The target is an HTH marR-type domain-containing protein from Pseudonocardiaceae.

Target sequence: MSHPDPAETLRLLSMAKREASHRMEEALRAVGADIDRWRVLSLLVARGGCPMNVVAEHALLLAPKCSKLVDRMVAANLVLRRPDDLDRRRVLIFASARGREALTRWDAAVDEVGAQLAELLGEDAAVLDAVLRRLASGARSDPAASRTAG

Starting nanobody, numbered sequentially along the chain: QVQLVESGGGSVQAGGSLRLSCAASGTTFYIKTMGWFRQAPGKEREGVAALYVASGRTYYADSVKGRFTVSLDNAKNTVYLQMNSLKPEDTALYYCAASFSYFLGALSPEPYAYWGQGTQVTVSA

Co-folded model of the target and the binder:
């Protein structure tokens, strides 16, 4: 069974994504969170203020769904809306102090899922990460990266 | 924006110990992963040890397990690499690296956005 079958490969990828998502959702639920809110806060803490379209793209959500999520996160005092200091017609979304504190706890839960996956994969974890990055960015061959040929 | 400065490198005989330090400054609150990498002359850079900041979980290359320990002092924004039982093959330029992301394969260099200048470790036979 060493012959690749594209349909089987895509099915295995879907199954792996489902398993990883399930582990992530379980871990985040245990600390009162979910994947969508975790993605939003992670972006905002890492990058600072972001407009709604950037938040939606990062969270992998359509704009209406993202807007409703942000509204709920504002109501929970996890994020804030403020005018952009450089263009006051733009509104930026920021993590609040309470949101930053929450993210610290949520990140610890996510780290545990990462550790479980890394233990399962052993030495293959780095290989999987490299392959997934190539797929996500489109398969580019770079002569300077001759290691990919070995 | 993060700056990383390594220190603590030097020369030591086989069997000896060294402790490397990496002081982080700038927007260090955003750092989620810290790693130590090394590059020997004529070889490719390889991951040695890494640490996830929030959980404290650590990862090590097989070649250094049991001999090297990575740790973090959050109050000083400093990550350490304690290297014991050093061997000549540990001779390399050692780099500290940081990422604002979590990722599988914590010893892979590609996801790390911030790098120090490196500190030389030389282990004589």
């Amino acid at each position: 069974m060493s012959h690749p079958d594209p349909a089987e490969t895509l099915r295995l990828l879907s199954m792996a994504k489902r398993e990883a998502s399930h582990r992530m959702e379980e871990a985040l639920r245990a600390v009162g969170a979910d994947i969508d809110r975790w993605r939003v806060l992670s972006l905002l803490v890492a990058r600072g203020g972001c407009p709604m379209n950037v938040v939606a793209e990062h969270a992998l959500l359509l704009a209406p769904k993202c807007s409703k999520l942000v509204d709920r996160m504002v109501a929970a005092n996890l994020v804030l809306r403020r005018p952009d200091d450089l263009d006051r017609r733009r509104v930026l979304i920021f993590a609040s102090a309470r949101g930053r504190e929450a993210l610290t706890r949520w990140d610890a839960a996510v780290d545990e899922v990462g550790a479980q996956l890394a233990e399962l994969l052993g030495e293959d974890a780095a290989v999987l990460d490299a392959v997934l990055r190539r797929l996500a960015s489109g398969a580019r061959s770079d002569p300077a990266a001759s290691r990919t040929a070995g | 924006q993060v700056q990383l400065v390594e220190s603590g490198g030097g020369s030591v005989q086989a069997g000896g110990s060294l402790r490397l330090s990496c002081a982080a400054s700038g927007t260090t609150f955003y750092i989620k992963t810290m790693g130590w990498f090394r590059q020997a002359p004529g070889k490719e850079r390889e991951g040695v040890a890494a640490l996830y900041v929030a959980s404290g979980r650590t990862y090590y290359a097989d070649s250094v397990k049991g001999r090297f320990t990575v740790s973090l002092d959050n109050a000083k924004n400093t990550v350490y690499l304690q290297m014991n039982s050093l061997k000549p093959e540990d001779t390399a330029l050692y780099y500290c690296a940081a990422s604002f992301s979590y990722f599988l394969g914590a010893l892979s260099p590609e996801p790390y956005a911030y790098w120090g200048q490196g500190t030389q470790v030389t282990v004589s036979a």

All structures and binding effects described here are predicted by computation, and none has been measured.

## Step 1: G105Y/P111R

Both substitutions fall in the binder's CDR3. The starting design has no reliable modelled position on the target, so neither G105 nor P111 has known contacts. The G105Y/P111R form is predicted to perform worse than the parent sequence. Its placement is also uncertain, which leaves no contacts to explain the loss or apportion it between the substitutions. The starting design remains the parent.

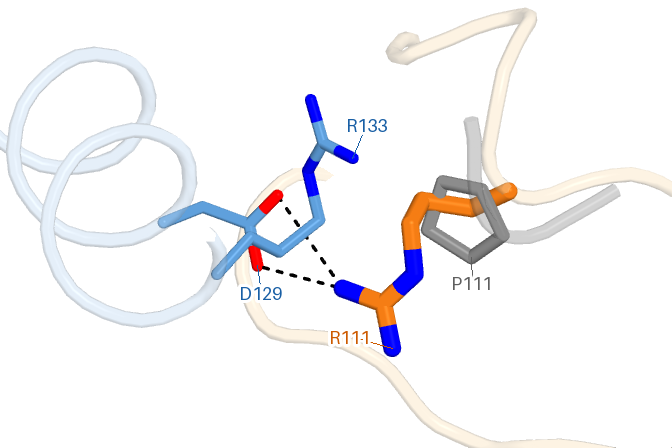
P111R is shown near target D129 and R133, with the old side chain in gray, the new one in orange and the target's residues in blue. These views use one predicted model apiece and draw its polar contacts as dashes; some don't hold up in repeat predictions, and the text doesn't count them.

## Step 2: L104R

The binder is changed by L104R, which trades a hydrophobic CDR3 side chain with no assignable partners for a long, positively charged one. What follows for predicted binding is impairment. The variant still has no dependable placement, so the structure offers no reason, and the parent sequence stays.

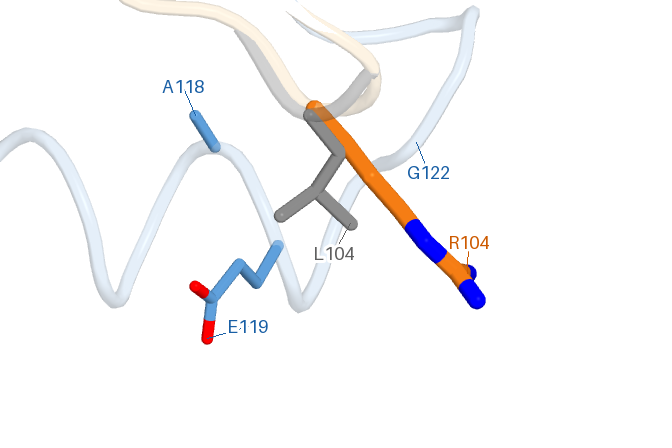
L104R is shown with target A118, E119 and G122, with the old binder laid onto the new pose.

## Step 3: S101W

S101W replaces a small polar residue in CDR3, also without known contacts, with the largest aromatic side chain. The predicted outcome for engagement of the target is an improvement, and the variant becomes the parent sequence.

The binder now takes up a defined position, with W101 resting against target S42, L43, A46 and H58. These helical residues offer a largely uncharged surface. A broad indole ring can cover much more of it than serine could, which probably gives the loop an anchor.

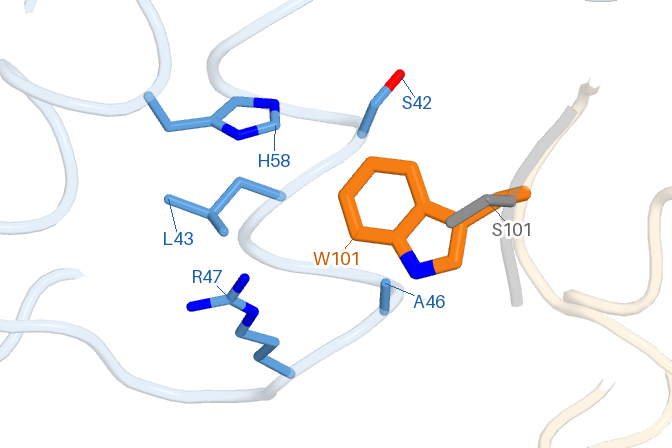
S101W is shown with target S42, L43, A46, R47 and H58.

## Step 4: F103S

F103S removes a CDR3 ring that only grazes target D129 and R133. The substitution is predicted to be destabilizing for binding and is not kept.

Serine brushes the same two residues, and binder F29 picks up a contact with target V45. These contacts do not account for the loss. An effect on the shape of the loop is possible, but remains a guess.

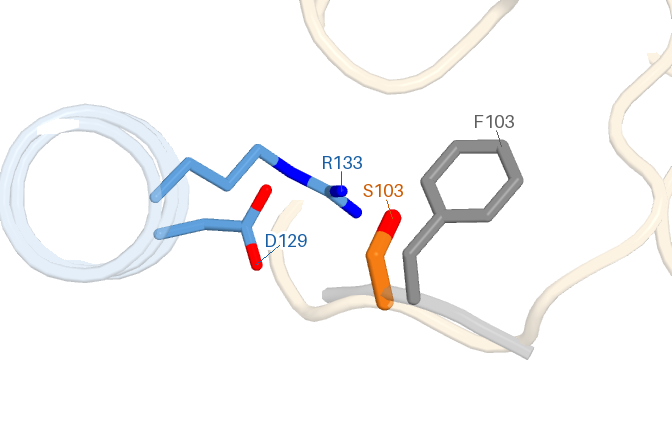
F103S is shown with target D129 and R133.

## Step 5: F29D

In CDR1, F29 lies against target R100, and F29D puts a short acidic side chain in its place. Judged against the parent sequence, it confers essentially no change in predicted binding, and F29 stays.

Aspartate might seem a natural partner for arginine, but D29 makes no lasting contact with the target. Since the ring can go at little cost, its contact with R100 probably contributes little in this design.

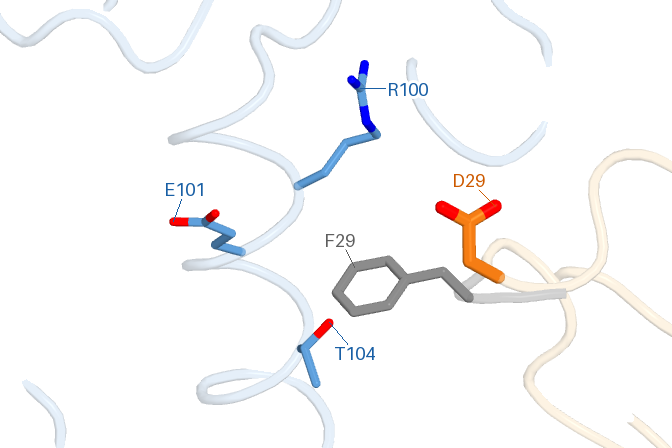
F29D is shown with target R100, E101 and T104.

## Step 6: A54K

A54, in CDR2, sits against target D107 and A108, and A54K lengthens it and adds a positive charge. This form is predicted to perform far worse than the parent sequence and is dropped.

The binder no longer has a reliable placement. Although acidic residues lie nearby, the likely problem is space: where a methyl group already reaches the target helix, lysine may not fit.

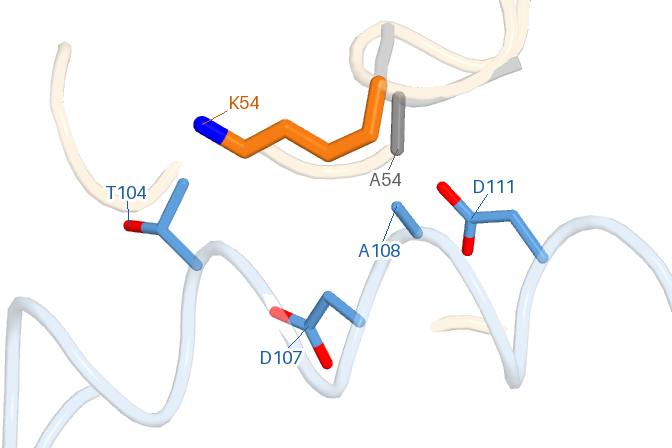
A54K is shown with target T104, D107, A108 and D111.

## Step 7: G105P

The binder is changed by G105P, at a CDR3 glycine that lightly touches target A125, A126 and D129. What follows for predicted binding is severe impairment, so the parent sequence stands.

The variant cannot be placed with confidence. Proline restricts the backbone and has no amide hydrogen to donate, and either property could disturb a loop running this close to the target.

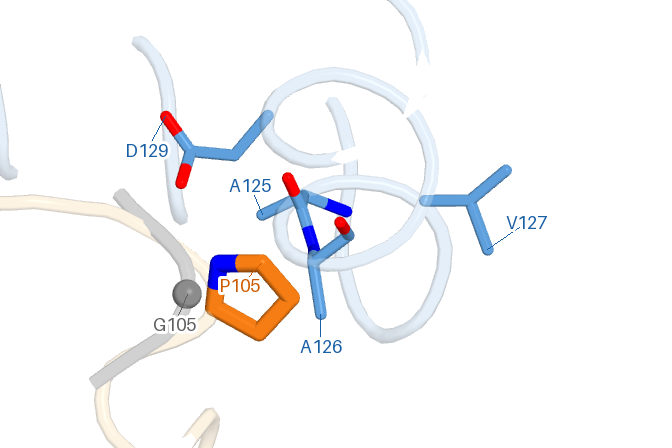
G105P is shown with target A125, A126, V127 and D129, with the variant laid onto the earlier design's pose.

## Step 8: T33A/G105A

T33, in CDR1, has no persistent contact with the target, while G105 skims target A125, A126 and D129. The predicted outcome of changing both to alanine is an improvement, and the pair joins S101W in the parent sequence.

A33 also stays clear of the target. A105 nestles against A125 and A126 and forms a backbone hydrogen bond to D129, and binder L104 gains contact with D129 too. A methyl group plausibly fills the small gap beside the two target alanines while steadying the loop. The visible changes centre on position 105, but neither substitution is tested alone, and T33A could be acting indirectly.

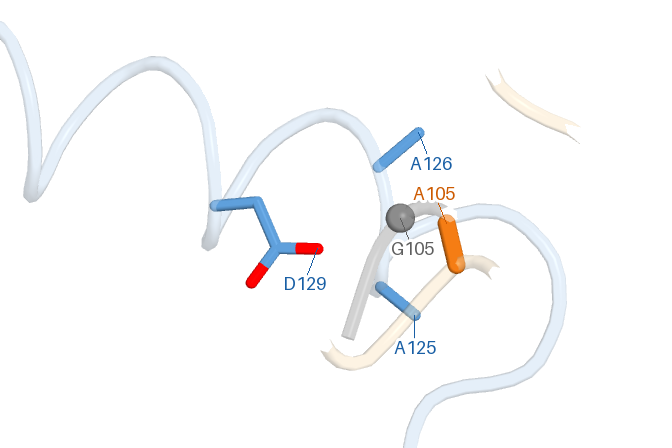
G105A is shown with target A125, A126 and D129.

## Step 9: R57I/S108G

Binder R57, in CDR2, forms a salt bridge with target E112 and leans on A115. Binder S108, in CDR3, has only a glancing contact with target A126. R57I/S108G is predicted to be destabilizing for binding and is not carried forward.

I57 touches target D111 and E112 but cannot pair with either charge, and G108 makes no regular contact. Binder L104 also loses its packing with target G114 and D129. Replacing a salt bridge with a hydrophobic group beside two acids is a plausible cost, though a more flexible CDR3 may share the responsibility.

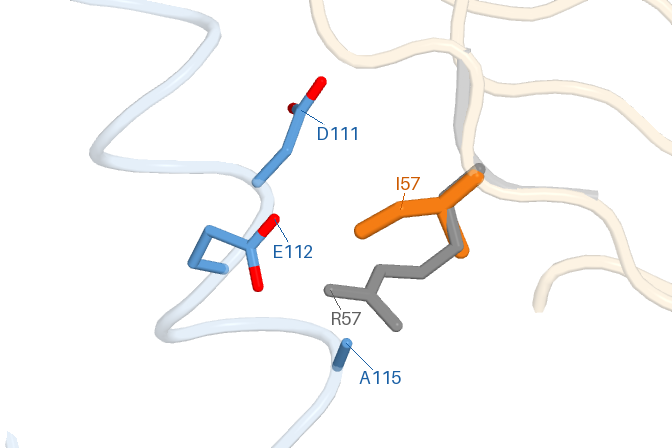
R57I is shown with target D111, E112 and A115.

## Step 10: Y30E/Y52D

Two binder tyrosines become acids: Y30 in CDR1, which rests on target V45, and Y52 in CDR2, which rests on target D111. Judged against the parent sequence, the pair confers greatly diminished predicted binding and is discarded.

The binder loses its defined position. In the parent's arrangement, E30 would bring a charge to a hydrophobic valine and D52 would face another aspartate. Either mismatch could be responsible, and this step cannot separate them.

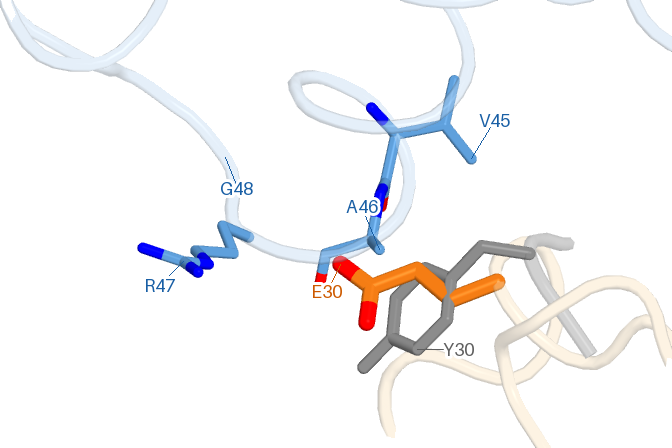
Y30E is shown with target V45, A46, R47 and G48, with the variant laid onto the earlier design's pose.

## Step 11: Y30A

Y30A cuts the tyrosine that rests on target V45 back to a methyl group. This form is predicted to perform far better than the parent sequence and takes its place.

A30 still packs against V45, so the gain does not come from a new partner at this position. The likely reading is that the ring is more than the site can comfortably hold. Alanine keeps the nonpolar contact and may let CDR1 settle more snugly.

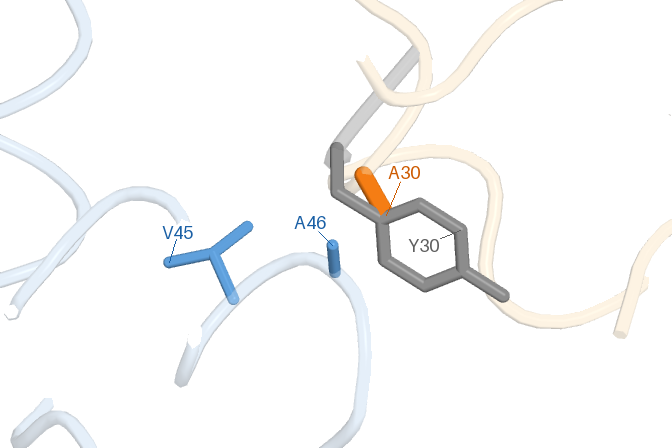
Y30A is shown with target V45 and A46.

## Step 12: F29G/A105I

Binder F29 now lies against both V45 and R100 of the target. Binder A105 contacts target A125 and A126 and hydrogen-bonds to D129 through its backbone. The binder is changed by F29G/A105I, and what follows for predicted binding is severe impairment. The parent sequence is retained.

G29 keeps only a faint contact with V45. I105 touches A125, A126 and D129, but the backbone hydrogen bonds to D129 from binder positions 104 and 105 are both gone. A branched side chain may push the loop away from the helix. The neutral F29D result points toward A105I as the cause, but it comes from an earlier parent, and glycine could also loosen CDR1.

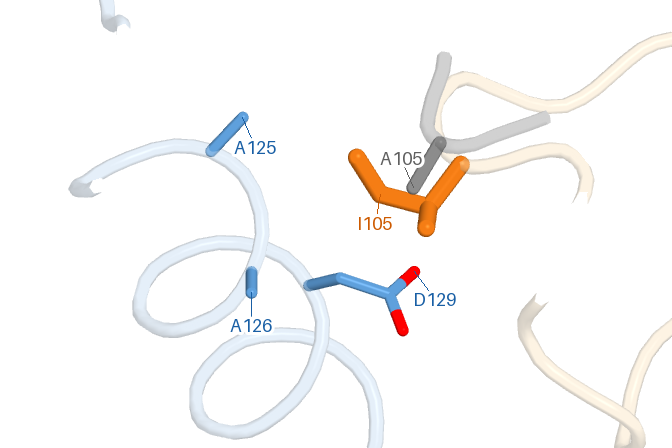
A105I is shown with target A125, A126 and D129.

## Step 13: A30I

A30I enlarges the binder side chain that touches target V45 while keeping it nonpolar. The predicted outcome for engagement of the target is a large loss, and A30 stays.

I30 still meets V45, but its neighbours suffer. Binder F29 loses contact with target V45 and R100, and binder K32 loses its hydrogen bond to target S42. The extra bulk appears to displace CDR1. With alanine also outperforming tyrosine, position 30 seems to need a small side chain, and hydrophobicity alone is not enough.

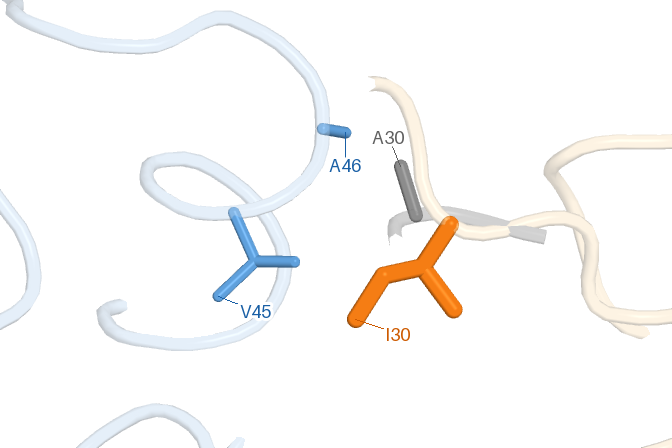
A30I is shown with target V45 and A46.

## Step 14: F103N

Binder F103 makes only marginal contact with target D129 in this parent, and F103N swaps its ring for a polar amide. The substitution is predicted to be neutral for binding, so F103 is kept.

N103 lightly brushes target D129 and R133. The ring therefore seems dispensable here, and the earlier loss with serine cannot be put down simply to polarity. The difference may lie in the side chains or in the changed parent, and the contacts do not say which.

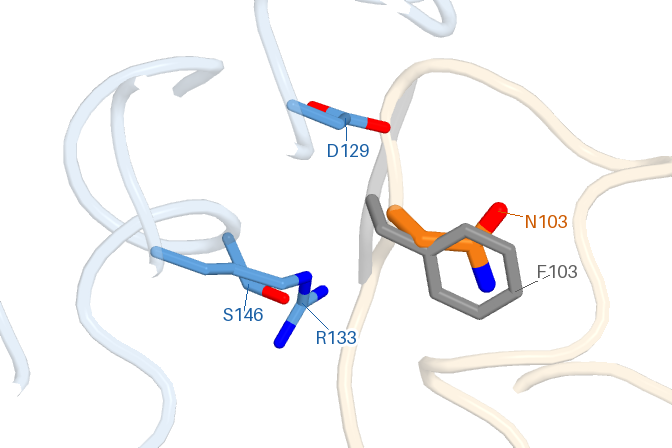
F103N is shown with target D129, R133 and S146.

## Step 15: K32R

Binder K32, in CDR1, hydrogen-bonds to target S42 and both packs against and forms a salt bridge with target D107. Judged against the parent sequence, K32R confers no appreciable change in predicted binding and is not adopted.

R32 preserves the hydrogen bond and the salt bridge, while its packing moves from D107 to S42. Binder A54 shifts from target A108 to T104, and the backbone hydrogen bonds from binder L104 and A105 to target D129 disappear. Either basic residue seems able to serve here. The result also suggests that losing those backbone bonds need not be costly, so they may not explain step 12 by themselves.

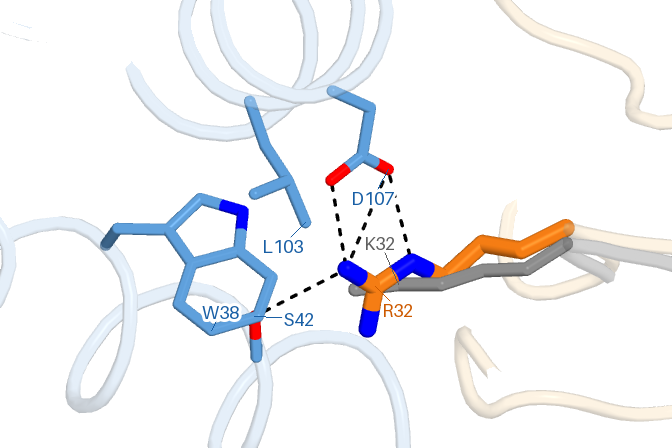
K32R is shown with target W38, S42, L103 and D107.

## Step 16: Y52F

Y52F removes the hydroxyl from the CDR2 tyrosine that rests on target D111. This form is predicted to perform on a par with the parent sequence, which is left unchanged.

F52 lies against D111 just as tyrosine does. The contact probably depends on the ring, with the hydroxyl adding little.

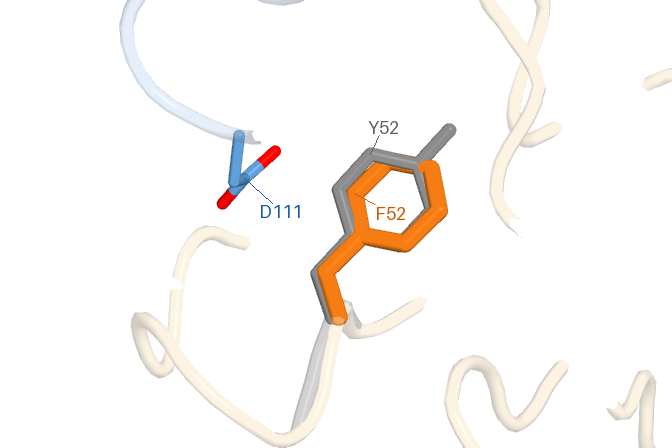
Y52F is shown with target D111.

## The resulting design

The best design is the one from step 11, carrying Y30A/T33A/S101W/G105A. It is predicted to bind far better than the starting nanobody, and its interface is modelled with confidence.

Final sequence: QVQLVESGGGSVQAGGSLRLSCAASGTTFAIKAMGWFRQAPGKEREGVAALYVASGRTYYADSVKGRFTVSLDNAKNTVYLQMNSLKPEDTALYYCAASFWYFLAALSPEPYAYWGQGTQVTVSA

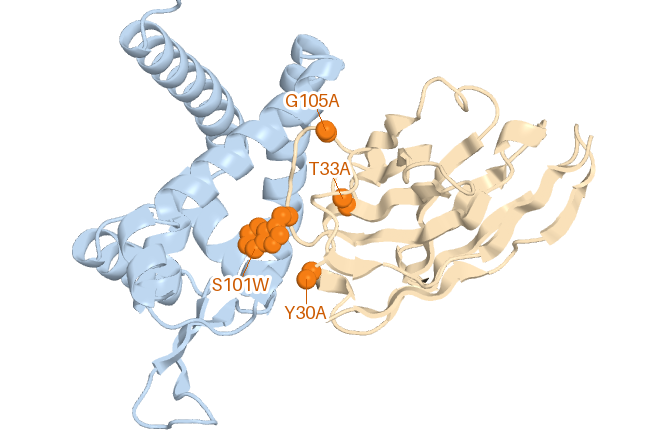
The whole final complex is shown with the target in pale blue, the binder in pale orange and the side chains that differ from the start as orange spheres.

## What this target wants

The predictions favor a large aromatic residue at binder position 101, covering target S42, L43, A46 and H58, with binder F100 alongside on A46. Where the loops run close to the target's helices, they favor small side chains: alanine at 30 against V45, at 54 against D107 and A108, and at 105 against A125 and A126. The evidence for 105 is less direct, because its gain comes together with T33A.

The target's acidic stretch is met by basic and aromatic residues. Lysine or arginine at binder position 32 links target S42 and D107, and binder R57 pairs with target E112, although its value is not tested alone. Tyrosine or phenylalanine at 52 lies on target D111, joined by binder Y102 and a hydrogen bond from binder S55. Binder L104 adds contacts with target G114 and D129. Positions 29 and 103 each tolerate a polar replacement in one parent, though not every substitution there is harmless.

The predictions argue most clearly against bulk at binder position 30, lysine at 54 and proline at 105. Paired substitutions also caution against large residues at 105, acids at 30 and 52, and removing the charge at 57.